Side-chain changes in a minibinder against a Cytophagales transposase

The starting design is an 83-residue helical minibinder that sits against its target mainly through its second helix and the loop leading into it. The target is a transposase from Cytophagales, or possibly one domain of it. All structures and outcomes described here come from computation rather than experiment.

Target sequence: MALAKKGSRSILVDEVQYRWKARSEPDGTTHVVVELYDTPQQSVVAFFQSTLPNNPEERRAITPATVSAIVTYALENGWNPEKKAKQLNVGFLDDKITV

Starting design: SLLAVLRRQLAMPGMLRIYHPLARVIRRLRESGELTRERLEEGFREAMREHVARFGLSEEEKRAVMRAIREVLRQFEAERRAQ

Computed backbone of the complex, before any changes:
């Protein structure tokens, strides 16, 4: 339901505050979960490859720009952050957002 | 600011999904240097049409959005006159 405050970060998107957390998994993917900061309802999860294709020793950074793009993409793809619902899985976004 | 007016007018629950595309219209036009009343009206109309087609809006919600748009346009004209 809601992300724990410890280990999560916040971001402003269009002056609306969201809470997010990124976690790298042993399978080589990075998971990013985002939800509304004040009254979280439906969260969204996005996936990325953990390493860059041109430099497999370098890990992909999840930046504020990345998270802002996740929010924008999710809102356009069925996410309603104000409605209680099962977490929305938008899949891998490596090819869908360009930040 | 225009975003502050929009945010205030759409502060009630359930409006974030329409707030963000309207806020993006303002930001995109500002960034492109095309921030005019005509472009704002066009962008807001398109964003609202797309939202209604995908998610619908109740009549009450439509009234709230239309009021918010009017207030943003009023603020825009006031800022232009102050220059």
């Amino acid at each position: 339901m809601a992300l724990a405050k410890k280990g999560s970060r916040s971001i402003l998107v269009d002056e609306v505050q969201y809470r997010w957390k990124a976690r790298s998994e042993p399978d080589g993917t990075t998971h990013v979960v985002v939800e509304l900061y004040d009254t979280p309802q439906q969260s969204v999860v996005a996936f990325f490859q953990s390493t860059l294709p041109n430099n497999p020793e370098e890990r992909r950074a999840i930046t504020p720009a990345t998270v802002s793009a996740i929010v924008t993409y999710a809102l356009e793809n069925g996410w309603n952050p104000e409605k209680k619902a099962k977490q929305l899985n938008v899949g891998f976004l490596d090819d869908k957002i360009t930040v | 600011s225009l975003l502050a007016v929009l945010r205030r007018q759409l502060a009630m629950p359930g409006m974030l999904r329409i707030y963000h595309p309207l806020a993006r219209v303002i930001r995109r036009l500002r960034e492109s240097g095309e921030l005019t009343r005509e472009r704002l009206e066009e962008g807001f109309r398109e964003a609202m049409r797309e939202h209604v087609a995908r998610f619908g809006l109740s009549e009450e919600e439509k009234r709230a959005v239309m009021r918010a748009i009017r207030e943003v346009l009023r603020q825009f004209e006031a800022e232009r006159r102050a220059q």

On the second helix, binder Leu16 rests against target Val16, Leu36 and Glu82, and binder Arg17 lies against target Asn80. Binder His20 nestles among target Val13, Asp14, Val16, Tyr18 and Leu75, hydrogen bonding to Asp14 and Tyr18. Binder Tyr19 and Ala23 also meet target Asp14, with which binder Arg24 and Arg27 form salt bridges.

The backbone of binder Gly14, Met15 and Leu16 hydrogen bonds to target Glu82. From the first helix, binder Leu3 and Arg7 reach target Glu15 and Val16, respectively, and from the third, binder Arg54 hydrogen bonds to the backbone of target Glu76. Each trial alters the working design, meaning the best design so far, and is compared with it.

Trial 1. Together, P13I, G14Y and R17F are predicted to render the binder far less potent at binding the target. In the working design, binder Pro13 grazes target Glu82, Gly14 bonds to it through the backbone, and Arg17 lies against target Asn80. The variant cannot be placed reliably, so its contacts are unknown. Proline and glycine both have unusual backbone preferences, and replacing them may reshape the loop, although the aromatic ring at position 17 could also be responsible. The changes are dropped.

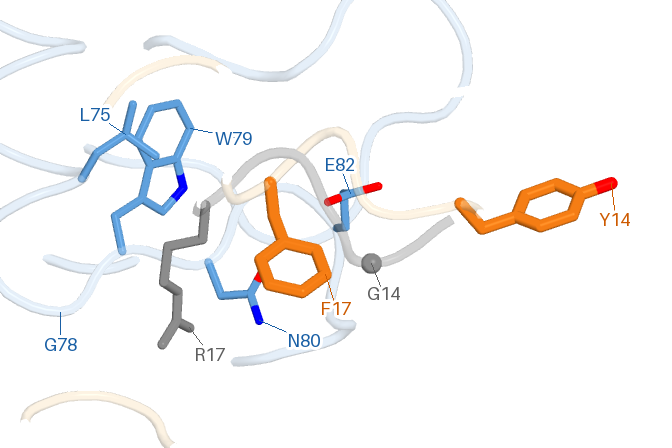
R17F and G14Y near target Leu75, Asn80 and Glu82, with the variant laid onto the earlier design's pose, old side chains in gray, new ones in orange and target residues in blue. In every panel, a dashed line is a polar contact in that particular model; the discussion ignores those that don't recur across predictions.

Trial 2. The combination of L16Y, R17M and R67E strongly disfavors predicted binding to the target. No dependable arrangement of the complex emerges. Tyrosine brings a large ring and a hydroxyl to the spot where binder Leu16 meets the nonpolar target Val16 and Leu36, while methionine removes the charge beside target Asn80. Binder Arg67, on the fourth helix, has no lasting contact with the target. This makes the first two changes the likelier causes, but neither is isolated, and none is kept.

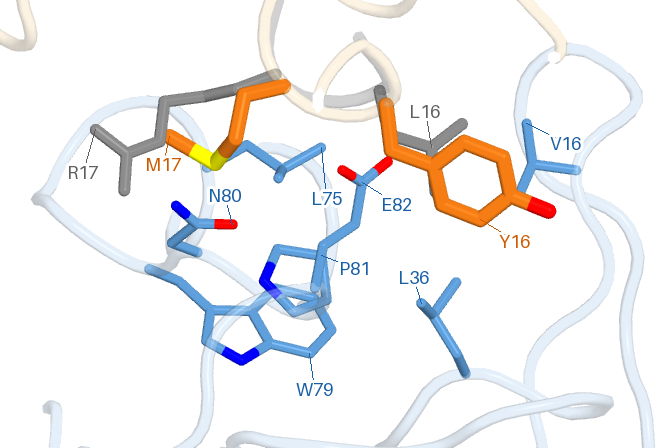
L16Y and R17M with target Val16, Leu36, Asn80 and Glu82.

Trial 3. If the binder undergoes G14A, Y19E and R24E, its complex with the target is expected to form much less readily. Binder Tyr19 originally lies against target Asp14 and Val16 and hydrogen bonds to the Asp14 backbone, while binder Arg24 pairs with the Asp14 carboxylate. The variant has no trustworthy placement. Putting glutamates beside this acidic residue plausibly turns attraction into repulsion, and alanine may also strain the loop at binder position 14. The starting design remains the working design.

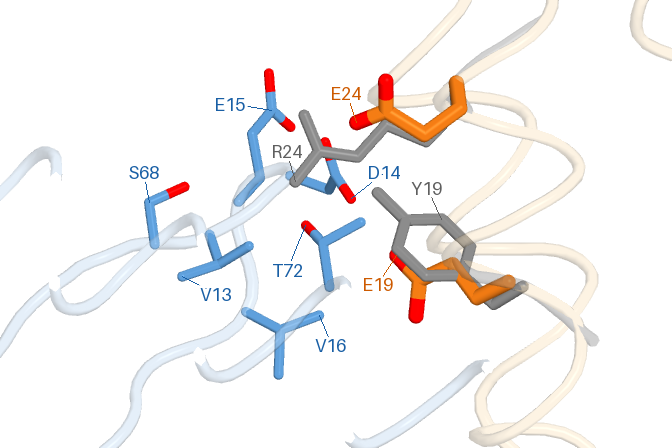
Y19E and R24E near target Asp14, Glu15 and Val16, with the variant laid onto the earlier design's pose.

Trial 4. With the working design as the baseline, L16F, R17I and F55Y sharply lower predicted affinity for the target. Phenylalanine enlarges the side chain facing target Val16 and Leu36, and isoleucine puts a branched hydrocarbon next to the polar target Asn80. Tyrosine adds a hydroxyl to binder Phe55, which only brushes target Leu75. Crowding or a polarity mismatch is possible, but the modelled complex is too uncertain to show either. The set is discarded.

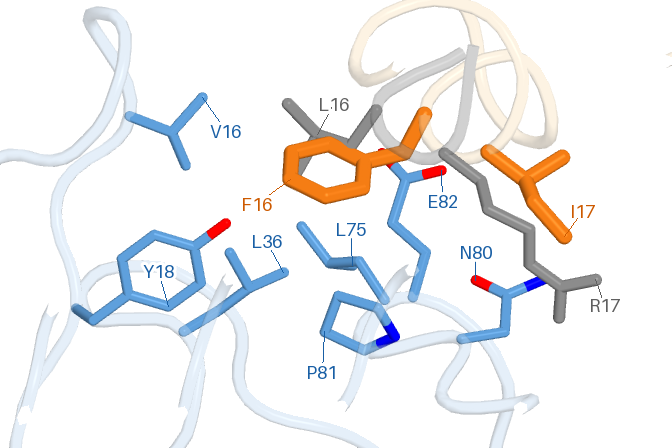
L16F and R17I with target Val16, Leu36, Leu75 and Asn80.

Trial 5. The R17Y variant of the binder loses predicted affinity. Binder Arg17 lies against target Asn80, whereas the tyrosine gives up that contact and only skims target Leu75. A long, flexible side chain with a polar tip seems to suit this target loop better than a rigid ring. The same loss may have contributed in the earlier trials that replaced this arginine, which stays in place.

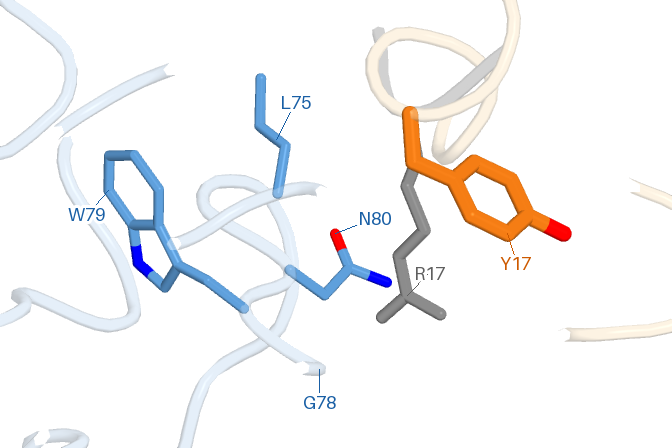
R17Y with target Leu75, Gly78, Trp79 and Asn80.

Trial 6. M15Y renders the binder neither appreciably more nor less potent in the prediction. Both methionine and tyrosine at this binder loop position hydrogen bond to target Glu82 through the backbone. Because the main chain supplies the interaction, the side chain probably matters little. With no clear gain, the working design retains Met15.

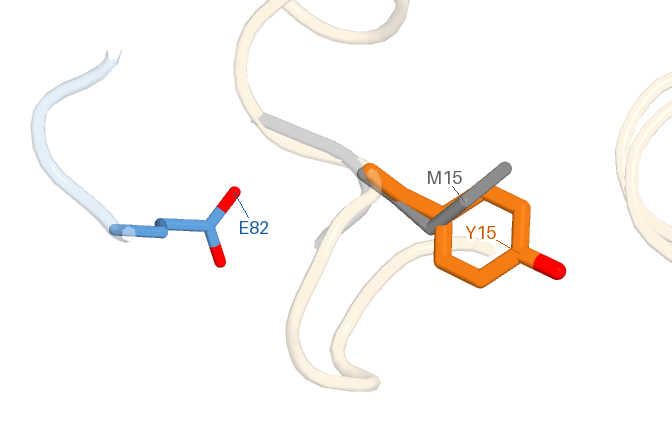
M15Y with target Glu82.

Trial 7. Within the binding region, L3I, R17S and R24L together disfavor modelled binding. Binder position 3 shifts from target Glu15 to Asp14, and the short Ser17 makes only faint contact with target Asn80 and Glu82. Binder Leu24 cannot form the salt bridge to target Asp14 and lies against target Thr72 and Glu76 instead. Elsewhere, binder Arg7 gains contact with target Glu15, Arg27 a hydrogen bond to target Thr72, and Arg28 a salt bridge to target Glu76. However, binder Tyr19 no longer rests on target Asp14, and binder His20 loses both its contact with target Val13 and its hydrogen bond to Asp14. The new contacts apparently fail to repay the loosened hold around Asp14, and the changes are not adopted.

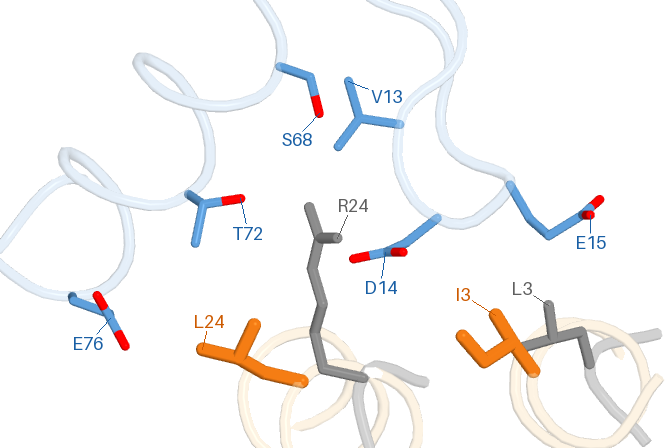
R24L and L3I with target Asp14, Glu15, Thr72 and Glu76.

Trial 8. If the binder takes on P13H, Y19W and A23V, the complex is predicted to form far less readily. Its geometry is left unresolved. Binder Tyr19 and Ala23 both lie against target Asp14, so larger replacements may crowd that target loop. Histidine also removes the backbone restraint of binder Pro13 near target Glu82. These effects cannot be separated, and the working design is unchanged.

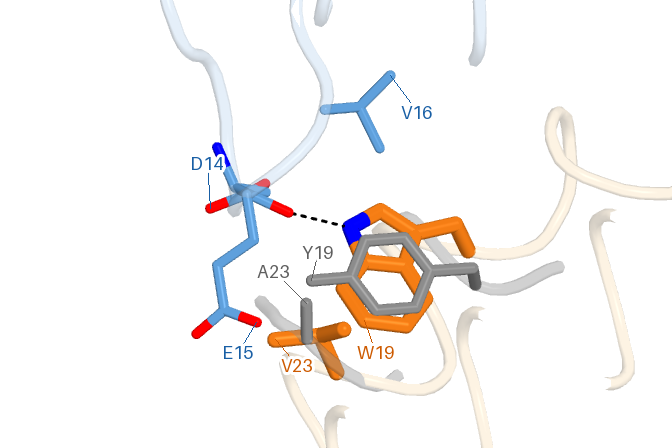
Y19W and A23V with target Asp14, Glu15 and Val16.

Trial 9. Relative to the working design, M15Y, L16F and A23R greatly lower computed affinity. No credible binding position is found. M15Y was neutral alone, so suspicion falls on the larger ring facing target Val16 and Leu36 and on the arginine replacing binder Ala23. A positive charge might seem to suit target Asp14, but a site occupied by a methyl group may lack room for it. None of the three is carried forward.

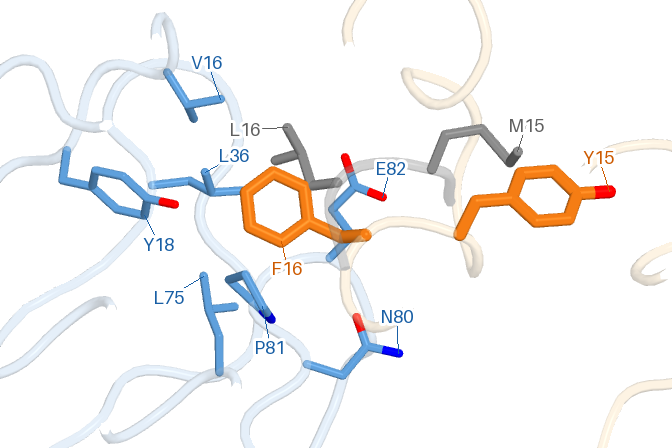
L16F and M15Y with target Val16, Leu36 and Glu82.

Trial 10. The R7N variant suffers a large loss of predicted affinity. Binder Arg7 extends from the first helix to lie against target Val16, while asparagine makes only glancing contact with target Glu15 and Val16. The shorter side chain probably cannot span the gap, and it also removes a positive charge near an acidic target loop. Arg7 is retained.

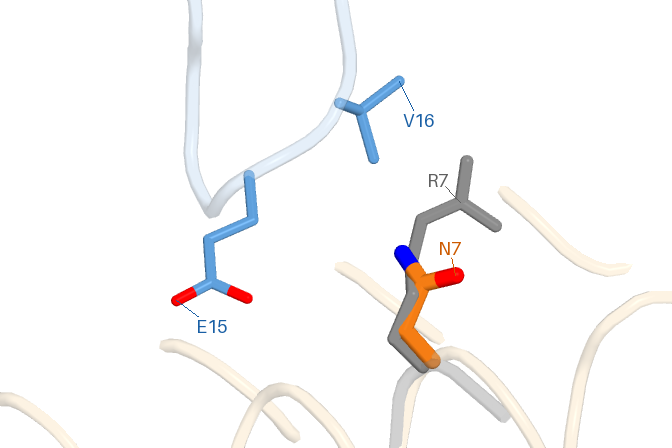
R7N with target Glu15 and Val16.

Trial 11. P13N alone is predicted to render the binder much less potent. Binder Pro13 has only marginal contact with target Glu82, yet without it the complex cannot be modelled with confidence. Direct contacts do not explain so large an effect. The proline may instead shape the loop whose backbone binds Glu82, a reading that also fits the losses in the trials containing P13I and P13H. The proline stays.

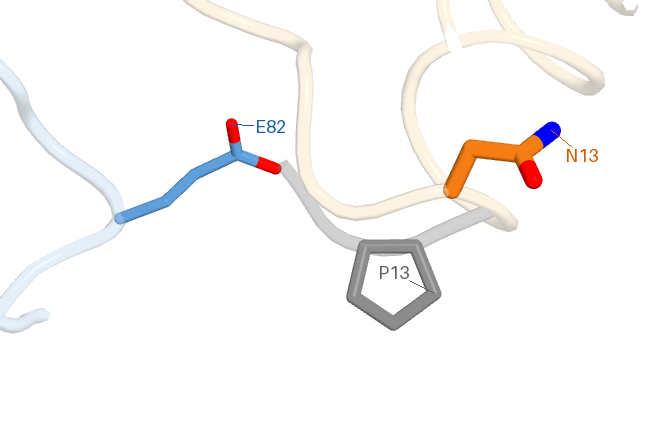
P13N with target Glu82.

Trial 12. The changes A4E, R17A and Y19R strongly disfavor binding in the prediction. The variant settles into no reliable orientation. Glutamate at binder position 4 places a negative charge near target Glu15, and alanine is probably too short to preserve the contact of binder Arg17 with target Asn80. Arginine at position 19 could complement target Asp14 but would also bring charge against the nonpolar target Val16. Any of these may contribute, and all are set aside.

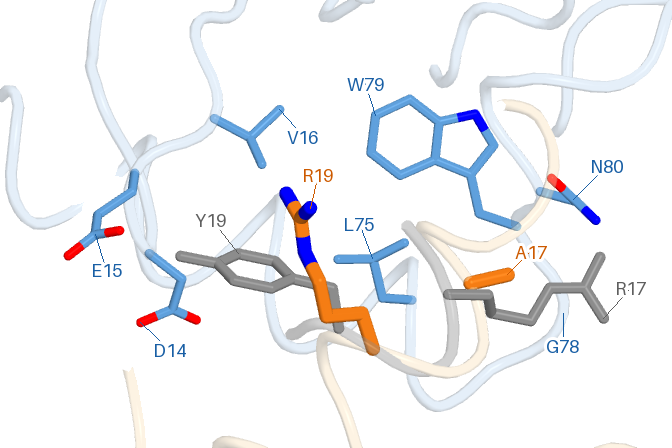
R17A and Y19R with target Asp14, Val16 and Asn80.

Trial 13. If the binder undergoes L3R, A4V and Y19I, its complex is expected to form more readily. Binder Arg3 lies against target Glu15 as leucine did, now with a complementary charge, though no salt bridge is seen. Binder Val4, like alanine, only grazes that residue. Binder Ile19 gives up the tyrosine's contacts with target Asp14, including the hydrogen bond, but still rests against target Val16. Binder Arg7 gains contact with target Glu15 and a hydrogen bond to its backbone, while binder Met15 loses its backbone bond to target Glu82. Better charge matching and a compact nonpolar contact may explain the gain, although no single change can be credited. All three enter the working design.

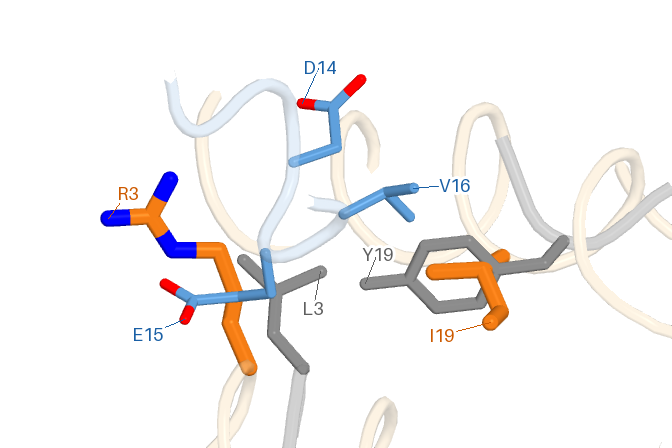
Y19I and L3R with target Asp14, Glu15 and Val16.

Trial 14. With the new working design as the baseline, V4K keeps predicted affinity about level. Lysine, like valine, remains at the fringe of target Glu15. An opposite charge nearby seems to offer little when the side chain hardly engages its partner. Binder Val4 is kept.

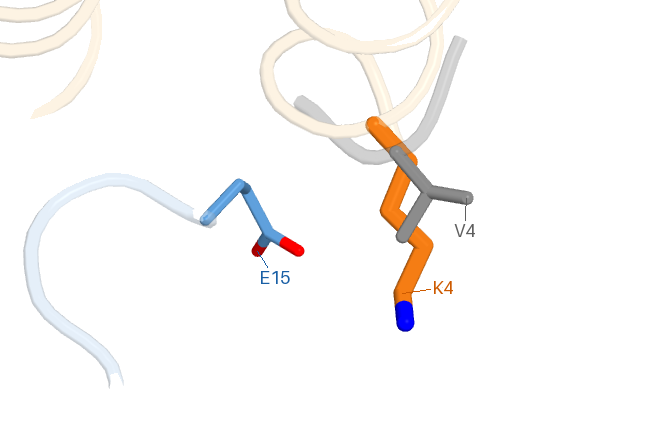
V4K with target Glu15.

Trial 15. The L16F variant, now with no accompanying change, loses predicted affinity. Binder Phe16 meets the same target residues as leucine, namely Val16, Leu36 and Glu82, and preserves the backbone hydrogen bond to Glu82. The contacts alone therefore do not explain the loss. The ring may fit this surface less comfortably, which would agree with the earlier combinations that put phenylalanine or tyrosine here. The change is rejected.

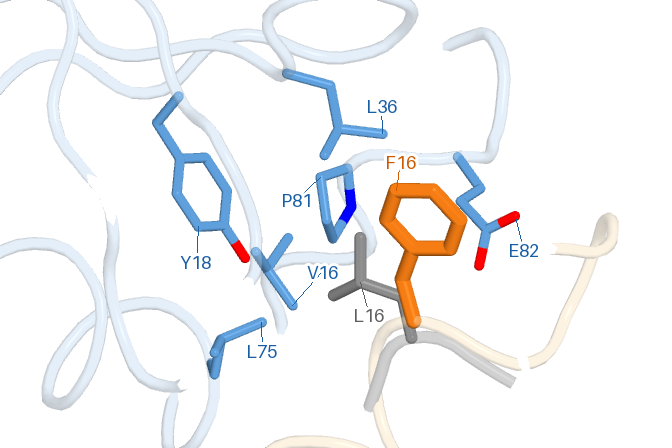
L16F with target Val16, Tyr18, Leu36 and Glu82.

Trial 16. L16V is predicted to render the binder more potent at binding the target. The valine keeps the leucine's contacts with target Val16, Leu36 and Glu82, along with the backbone hydrogen bond, so again the partners do not reveal the cause. With valine ahead of leucine and leucine ahead of phenylalanine, a reasonable inference is that the site has limited room and a smaller nonpolar group lets the helix settle more easily. The change joins the working design.

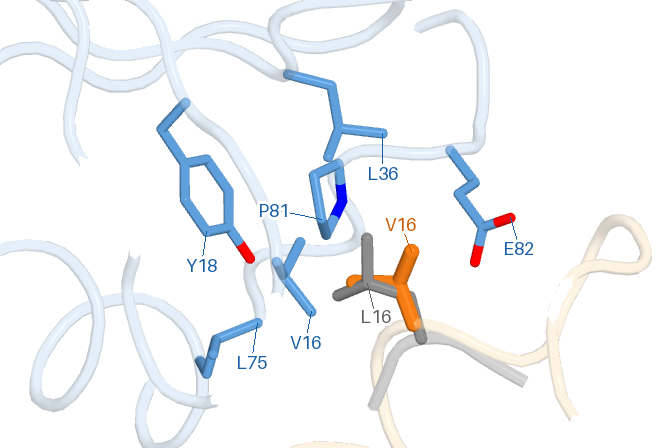
L16V with target Val16, Tyr18, Leu36 and Glu82.

The best design overall carries L3R, A4V, L16V and Y19I. Its predicted binding is far better than that of the starting design, and its interface is modelled with confidence. The backbone hydrogen bond from binder Met15 to target Glu82 is present once more.

Final design: SLRVVLRRQLAMPGMVRIIHPLARVIRRLRESGELTRERLEEGFREAMREHVARFGLSEEEKRAVMRAIREVLRQFEAERRAQ

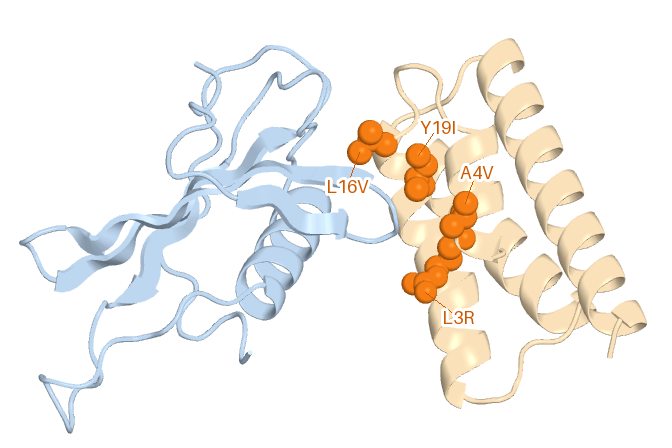
The whole final complex, with the target in pale blue, the binder in pale orange and the side chains that differ from the start as orange spheres.

Against this target, the predictions favor a compact aliphatic residue at binder position 16, facing target Val16 and Leu36, with valine the best of those tried. Isoleucine at binder position 19 also suits target Val16, though it was tested only in combination. The binder backbone at positions 14 to 16 engages target Glu82, probably with help from Pro13. Binder His20, at the center of the site, and Arg54, beside target Glu76, keep their hydrogen bonds in the final design but were never varied.

Around this center, the predictions favor long, positive binder side chains: Arg7 at target Glu15 and Arg17 at target Asn80, with less direct evidence for Arg3 at Glu15 and Arg24 at Asp14. Binder positions 4 and 15 tolerate some variation. The changes to avoid are aromatic rings at positions 16 and 17, shortening Arg7 and replacing Pro13. On the weaker evidence of combined changes, the predictions also discourage replacing binder Gly14, enlarging binder Ala23 and placing acidic residues near target Asp14 and Glu15.